Q: The target is a DUF3263 domain-containing protein from Microbacterium.

Its sequence: MPLDERSRALLDFESRWTGHTARKEEAVRSELSLTPARYYQVLGRLIETADALAYDPVLVHRLRRVRDSRRRGRAAGVGNRSGAALSGTAGLPGAAG

The starting minibinder: SEEDLEEDVRMAEHFAEVFERVAEDNAGDEKAQKILEELQSLLPAMLEAVRNGDREAFFSTMADFFDAADENGLRELVDELFDEFEAQ

A: All structures and outcomes here are computed predictions, and none comes from measurement.

Q: What does R55E+D67S do to the binder?

A: It ranks worse, so the starting design remains the current lead. Binder R55 originally forms a salt bridge with target E25, and binder D67 with target R71 and R74. The variant has no reliable pose. Losing those charge pairs is a plausible cause, though the two mutations cannot be separated.

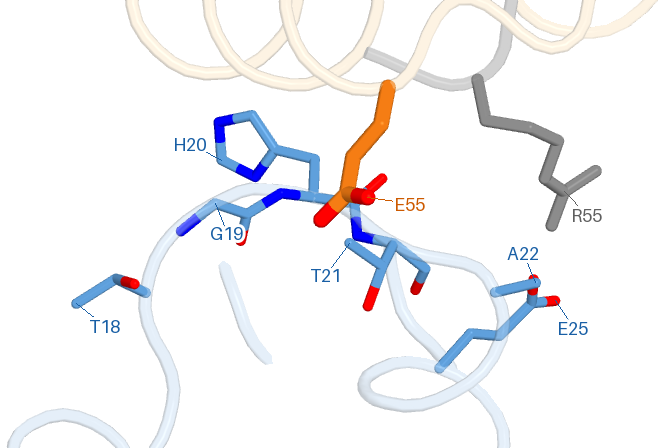
R55E near target A22 and E25, with the old side chain gray, the new one orange and target residues blue. Dashes in these pictures mark polar contacts in a single prediction; only those that persist from model to model count as bonds in the text.

Q: What about D25S+F59G?

A: Computed binding goes up, and this becomes the current lead. Binder position 25 has no stable contact either way. On binder helix 3, F59 rests against target H20, E25, P36 and Y40, whereas glycine only grazes that patch. The binder shifts, its R75 pairing with target E48 while its D79 loses a hydrogen bond to target Q41. Removing the ring may let the helix settle better.

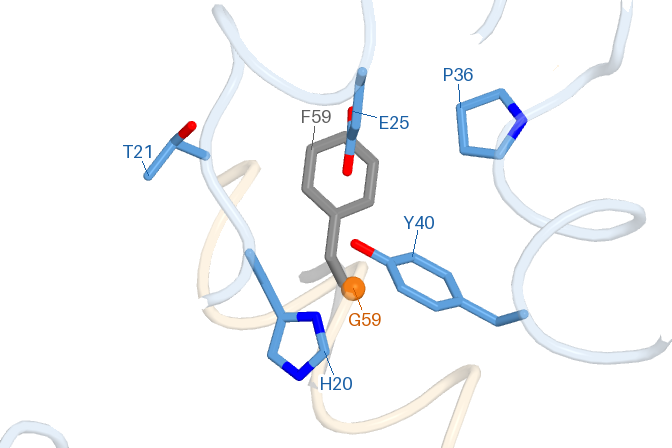
F59G beside target H20, E25, P36 and Y40.

Q: How does M11E+A68Y fare?

A: It ranks far worse than the current lead. Binder M11, on helix 1, lies against target A37, and binder A68 against target R74. The variant cannot be placed confidently, so the contacts do not reveal which mutation matters.

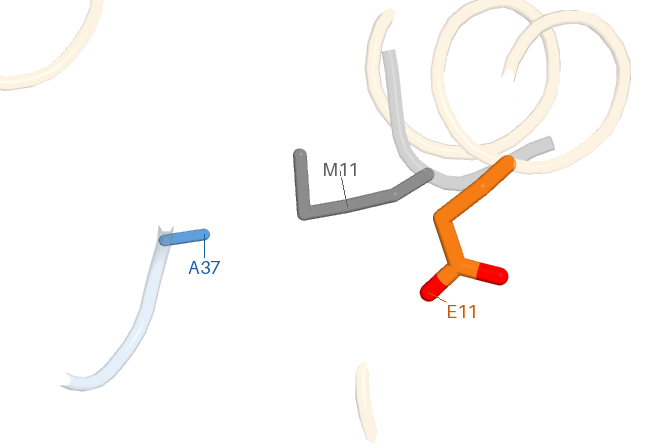
M11E near target A37.

Q: And S60N+A68Y?

A: Predicted affinity is much lower. Binder S60 only brushes target H20 in the current lead, and no dependable pose emerges after the change. A68Y is shared with the previous variant, which raises suspicion without isolating it.

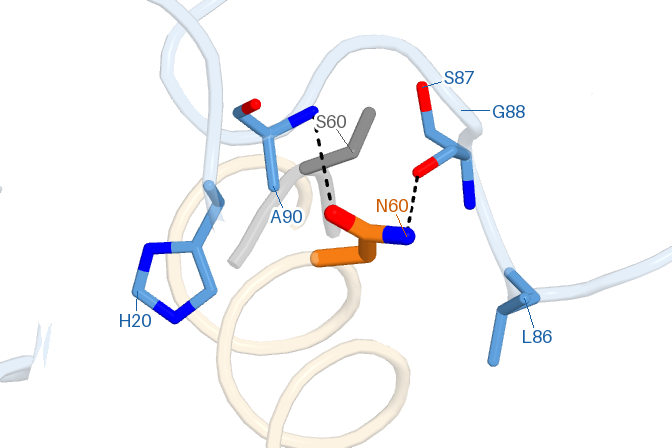
S60N with target H20, L86 and S87.

Q: What happens with D8Y+E71W?

A: It is predicted to bind worse. Binder D8 gives up its salt bridge to target R29. Binder W71 still leans on target R71 but lacks glutamate's bridges to target R71 and R74. Aromatic rings cannot pair charges this way, and new bridges elsewhere in the shifted pose apparently do not compensate.

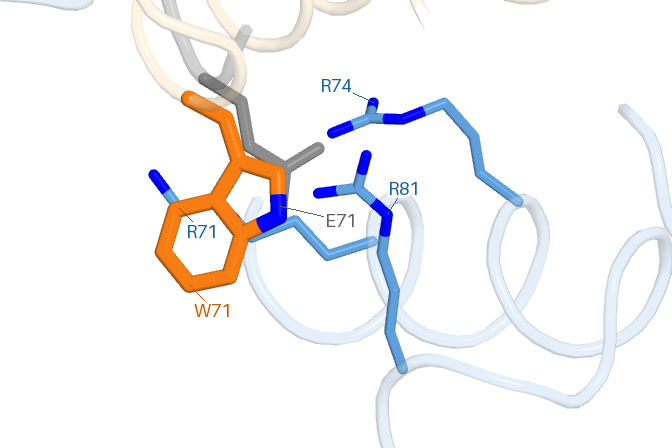
E71W beside target R71, R74 and R81.

Q: What is the effect of A63G+D79P?

A: Computed binding goes down sharply. Binder A63 has only glancing contacts, while D79, on binder helix 4, pairs with target R45. No convincing pose remains. Proline removes that charge, and both new residues tend to destabilize helices, so either effect could contribute.

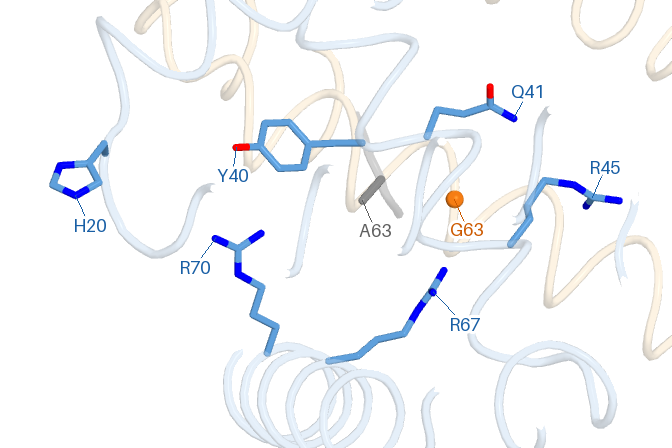
A63G with target H20, Y40 and R70.

Q: Where does N26Y+R55A+A68Y rank?

A: It ranks better, and all three mutations join the current lead. Binder Y26 makes no lasting contact. Binder R55 paired with target E25 but also sat near the positive target R29, whereas alanine tucks against target T21 and A22. Binder Y68 keeps the contact with target R74.

In the new pose, binder E56 and target H20 form a backbone hydrogen bond, and binder V78 meets target Q41. A smaller residue 55 may allow a closer approach, although no single mutation can take the credit. A68Y is evidently acceptable in this company.

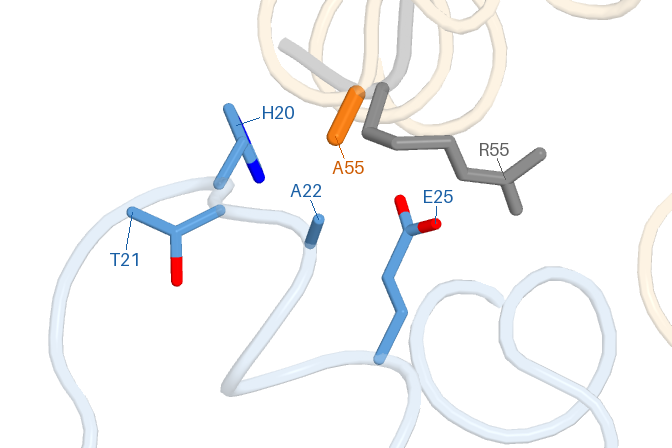
R55A beside target T21, A22 and E25.

Q: How about S60Q+E86W?

A: This pair is predicted to be very harmful. Binder S60 barely reaches the target, but E86, on binder helix 4, forms a salt bridge with target R38. Trading that acid for a bulky ring may be the cost, though the variant has no trustworthy pose to inspect.

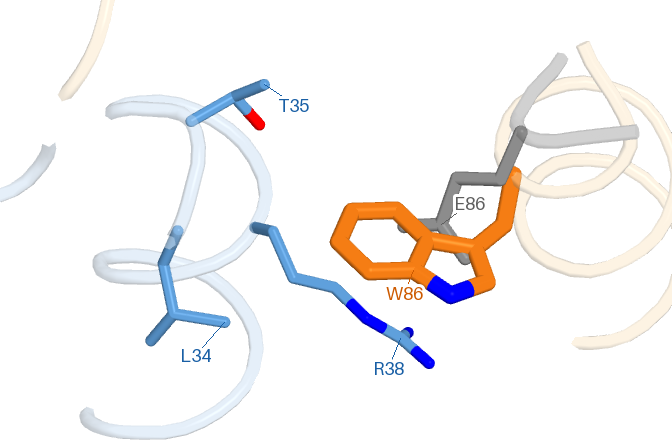
E86W near target L34, T35 and R38.

Q: What does Y26H+E38M do?

A: It ranks far worse. Binder position 26 still makes no steady contact, and E38, on binder helix 2, loses only faint contacts with target R74 and R81. The pose moves and the backbone bond to target H20 disappears, but the mutated residues' own contacts do not explain so large a drop.

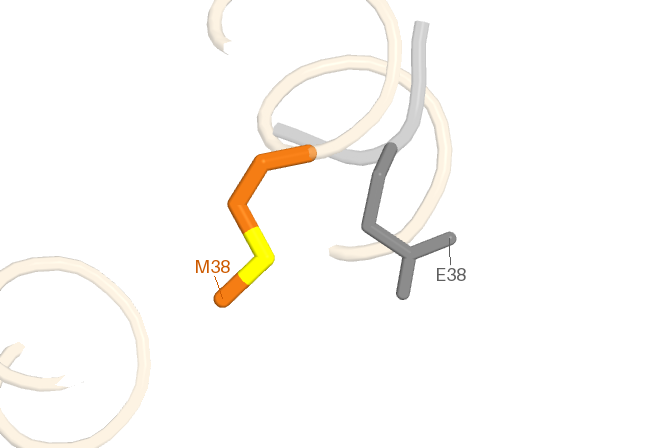
E38M, with no target residue near enough to be drawn.

Q: And G59H+D67Q?

A: Predicted affinity is far lower, with no reliable pose. Histidine adds bulk where binder G59 skims target H20, E25 and Y40. Glutamine removes the charge that binder D67 offers target R71 and R74. Crowding, lost salt bridges or both could be responsible.

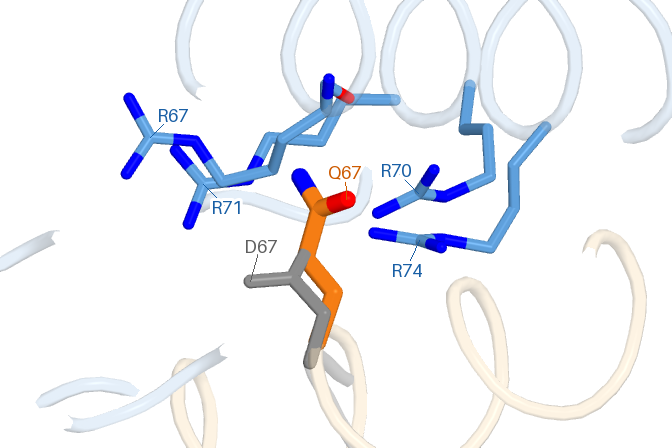
D67Q among target R67, R70, R71 and R74.

Q: What comes of D4K+G73F+E80N?

A: It is predicted to bind much worse. Of these binder residues, only D4 has steady contacts, including a salt bridge to target R29, which lysine would be expected to repel. Replacing the loop glycine might also strain the binder. The variant's placement is too uncertain to tell.

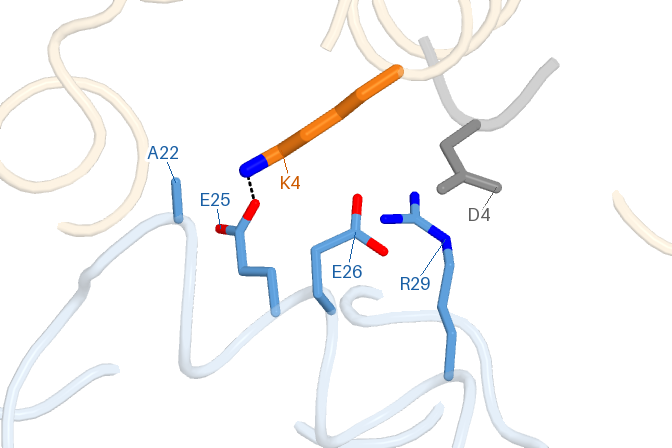
D4K near target E25, E26 and R29.

Q: How does E71M+L74M+E80Q compare?

A: Computed binding goes down. Binder M71 still touches target R71 but loses the salt bridges to target R71 and R74, while binder positions 74 and 80 make no stable contact. The pose shifts, breaking the backbone bond to target H20. As with E71W, touching the arginine seems a poor substitute for pairing with its charge.

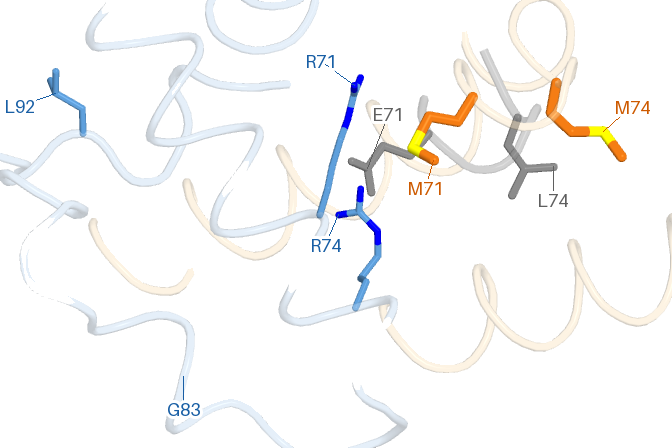
E71M and L74M with target R71 and R74.

Q: What about M11E+A63L?

A: Predicted affinity is higher, making this the current lead. Binder residue 11 leaves target A37 to pair with target R29 and rest on T35. Binder L63 reaches target Y40 and R70, where alanine only brushed R70. As the binder shifts, its F58 settles onto target P36, A37 and Y40, and its D4 releases target R29. M11E also appeared in a much worse variant, so its value probably depends on the surrounding residues.

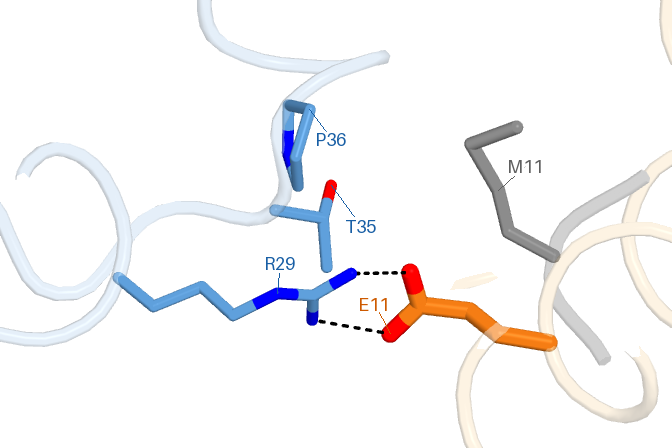
M11E beside target R29, T35 and P36.

Q: What happens with E11T+E56A?

A: It ranks far worse. Binder T11 loses the contacts with target R29 and T35, and the pose moves. Binder A56 keeps the bond to target H20, as that uses backbone atoms. This points toward position 11, without proving it.

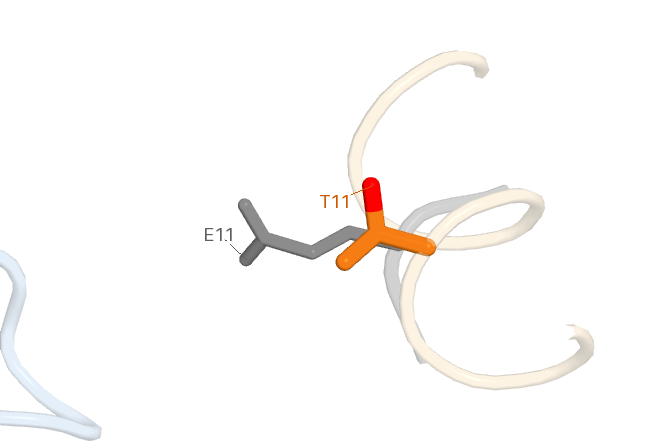
E11T, with no target residue within drawing range.

Q: And A27S+S60N?

A: It is predicted to be harmless, ranking about the same, and the current lead stays. Binder loop position 27 has no steady contact. Binder N60 gains a hydrogen bond to target H20, while binder A55 loses contact with target A22, perhaps an even trade.

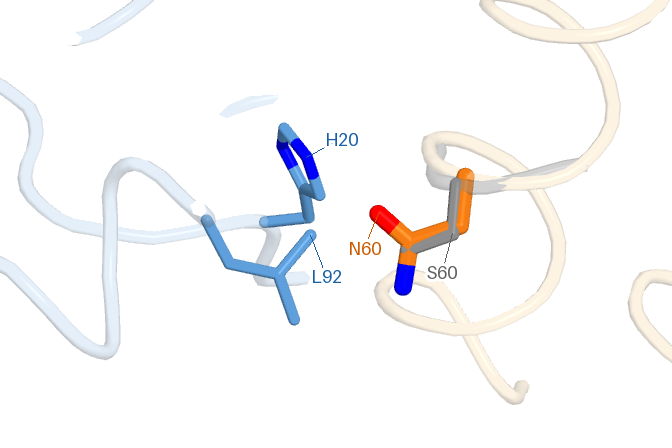
S60N near target H20 and L92.

Q: How does F85I+E86A fare?

A: Computed binding goes down steeply. Binder F85 lies against target T35 and binder E86 pairs with target R38. Isoleucine loses the first contact, and alanine hardly reaches the second. The shifted binder also loses the bridge from its E11 to target R29, suggesting that this end of helix 4 helps position the wider interface.

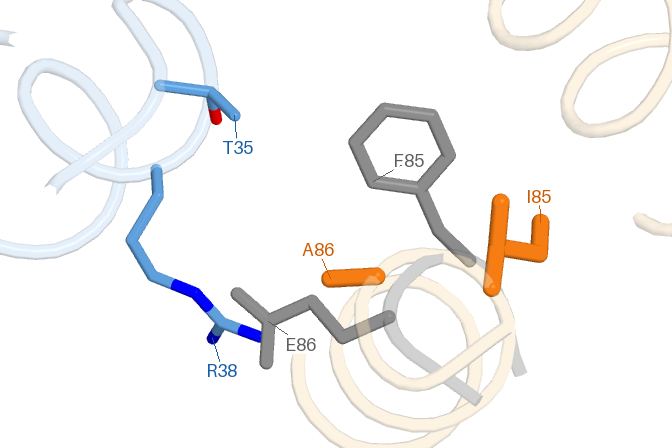
F85I and E86A beside target T35 and R38.

Q: Which design is best overall?

A: The one carrying M11E+D25S+N26Y+R55A+F59G+A63L+A68Y, which ranks far better than the start and has a confidently predicted interface.

Its sequence: SEEDLEEDVREAEHFAEVFERVAESYAGDEKAQKILEELQSLLPAMLEAVRNGDAEAFGSTMLDFFDYADENGLRELVDELFDEFEAQ

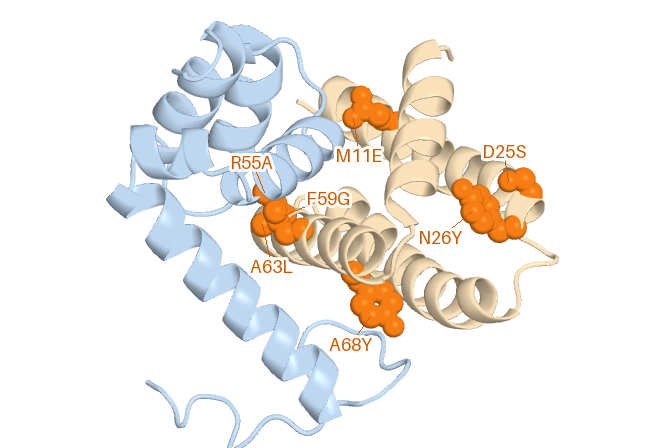
The final complex, with the target pale blue, the binder pale orange and side chains that differ from the start as orange spheres.

Q: What does this target want from a binder?

A: The predictions favor acids facing its arginines. Binder D8 and E11 pair with target R29, binder D64, D67 and E71 with the target's R71 and R74 patch, binder D70 and D79 with target R45, and binder E86 with target R38.

They also favor hydrophobic side chains at binder F15, F58, M62, L63, F66, V78, F82 and F85, covering the target stretch from T35 to Q41. Small residues at binder 55 and 59 appear to suit the surface around target H20, where binder residue 56 bonds through its backbone.

Variants that replace the arginine-facing acids with neutral or positive residues rank worse, so those mutations are best avoided, as probably are bulk at binder 59 and proline within helix 4. Because every variant combines mutations, these preferences for individual positions remain inferences.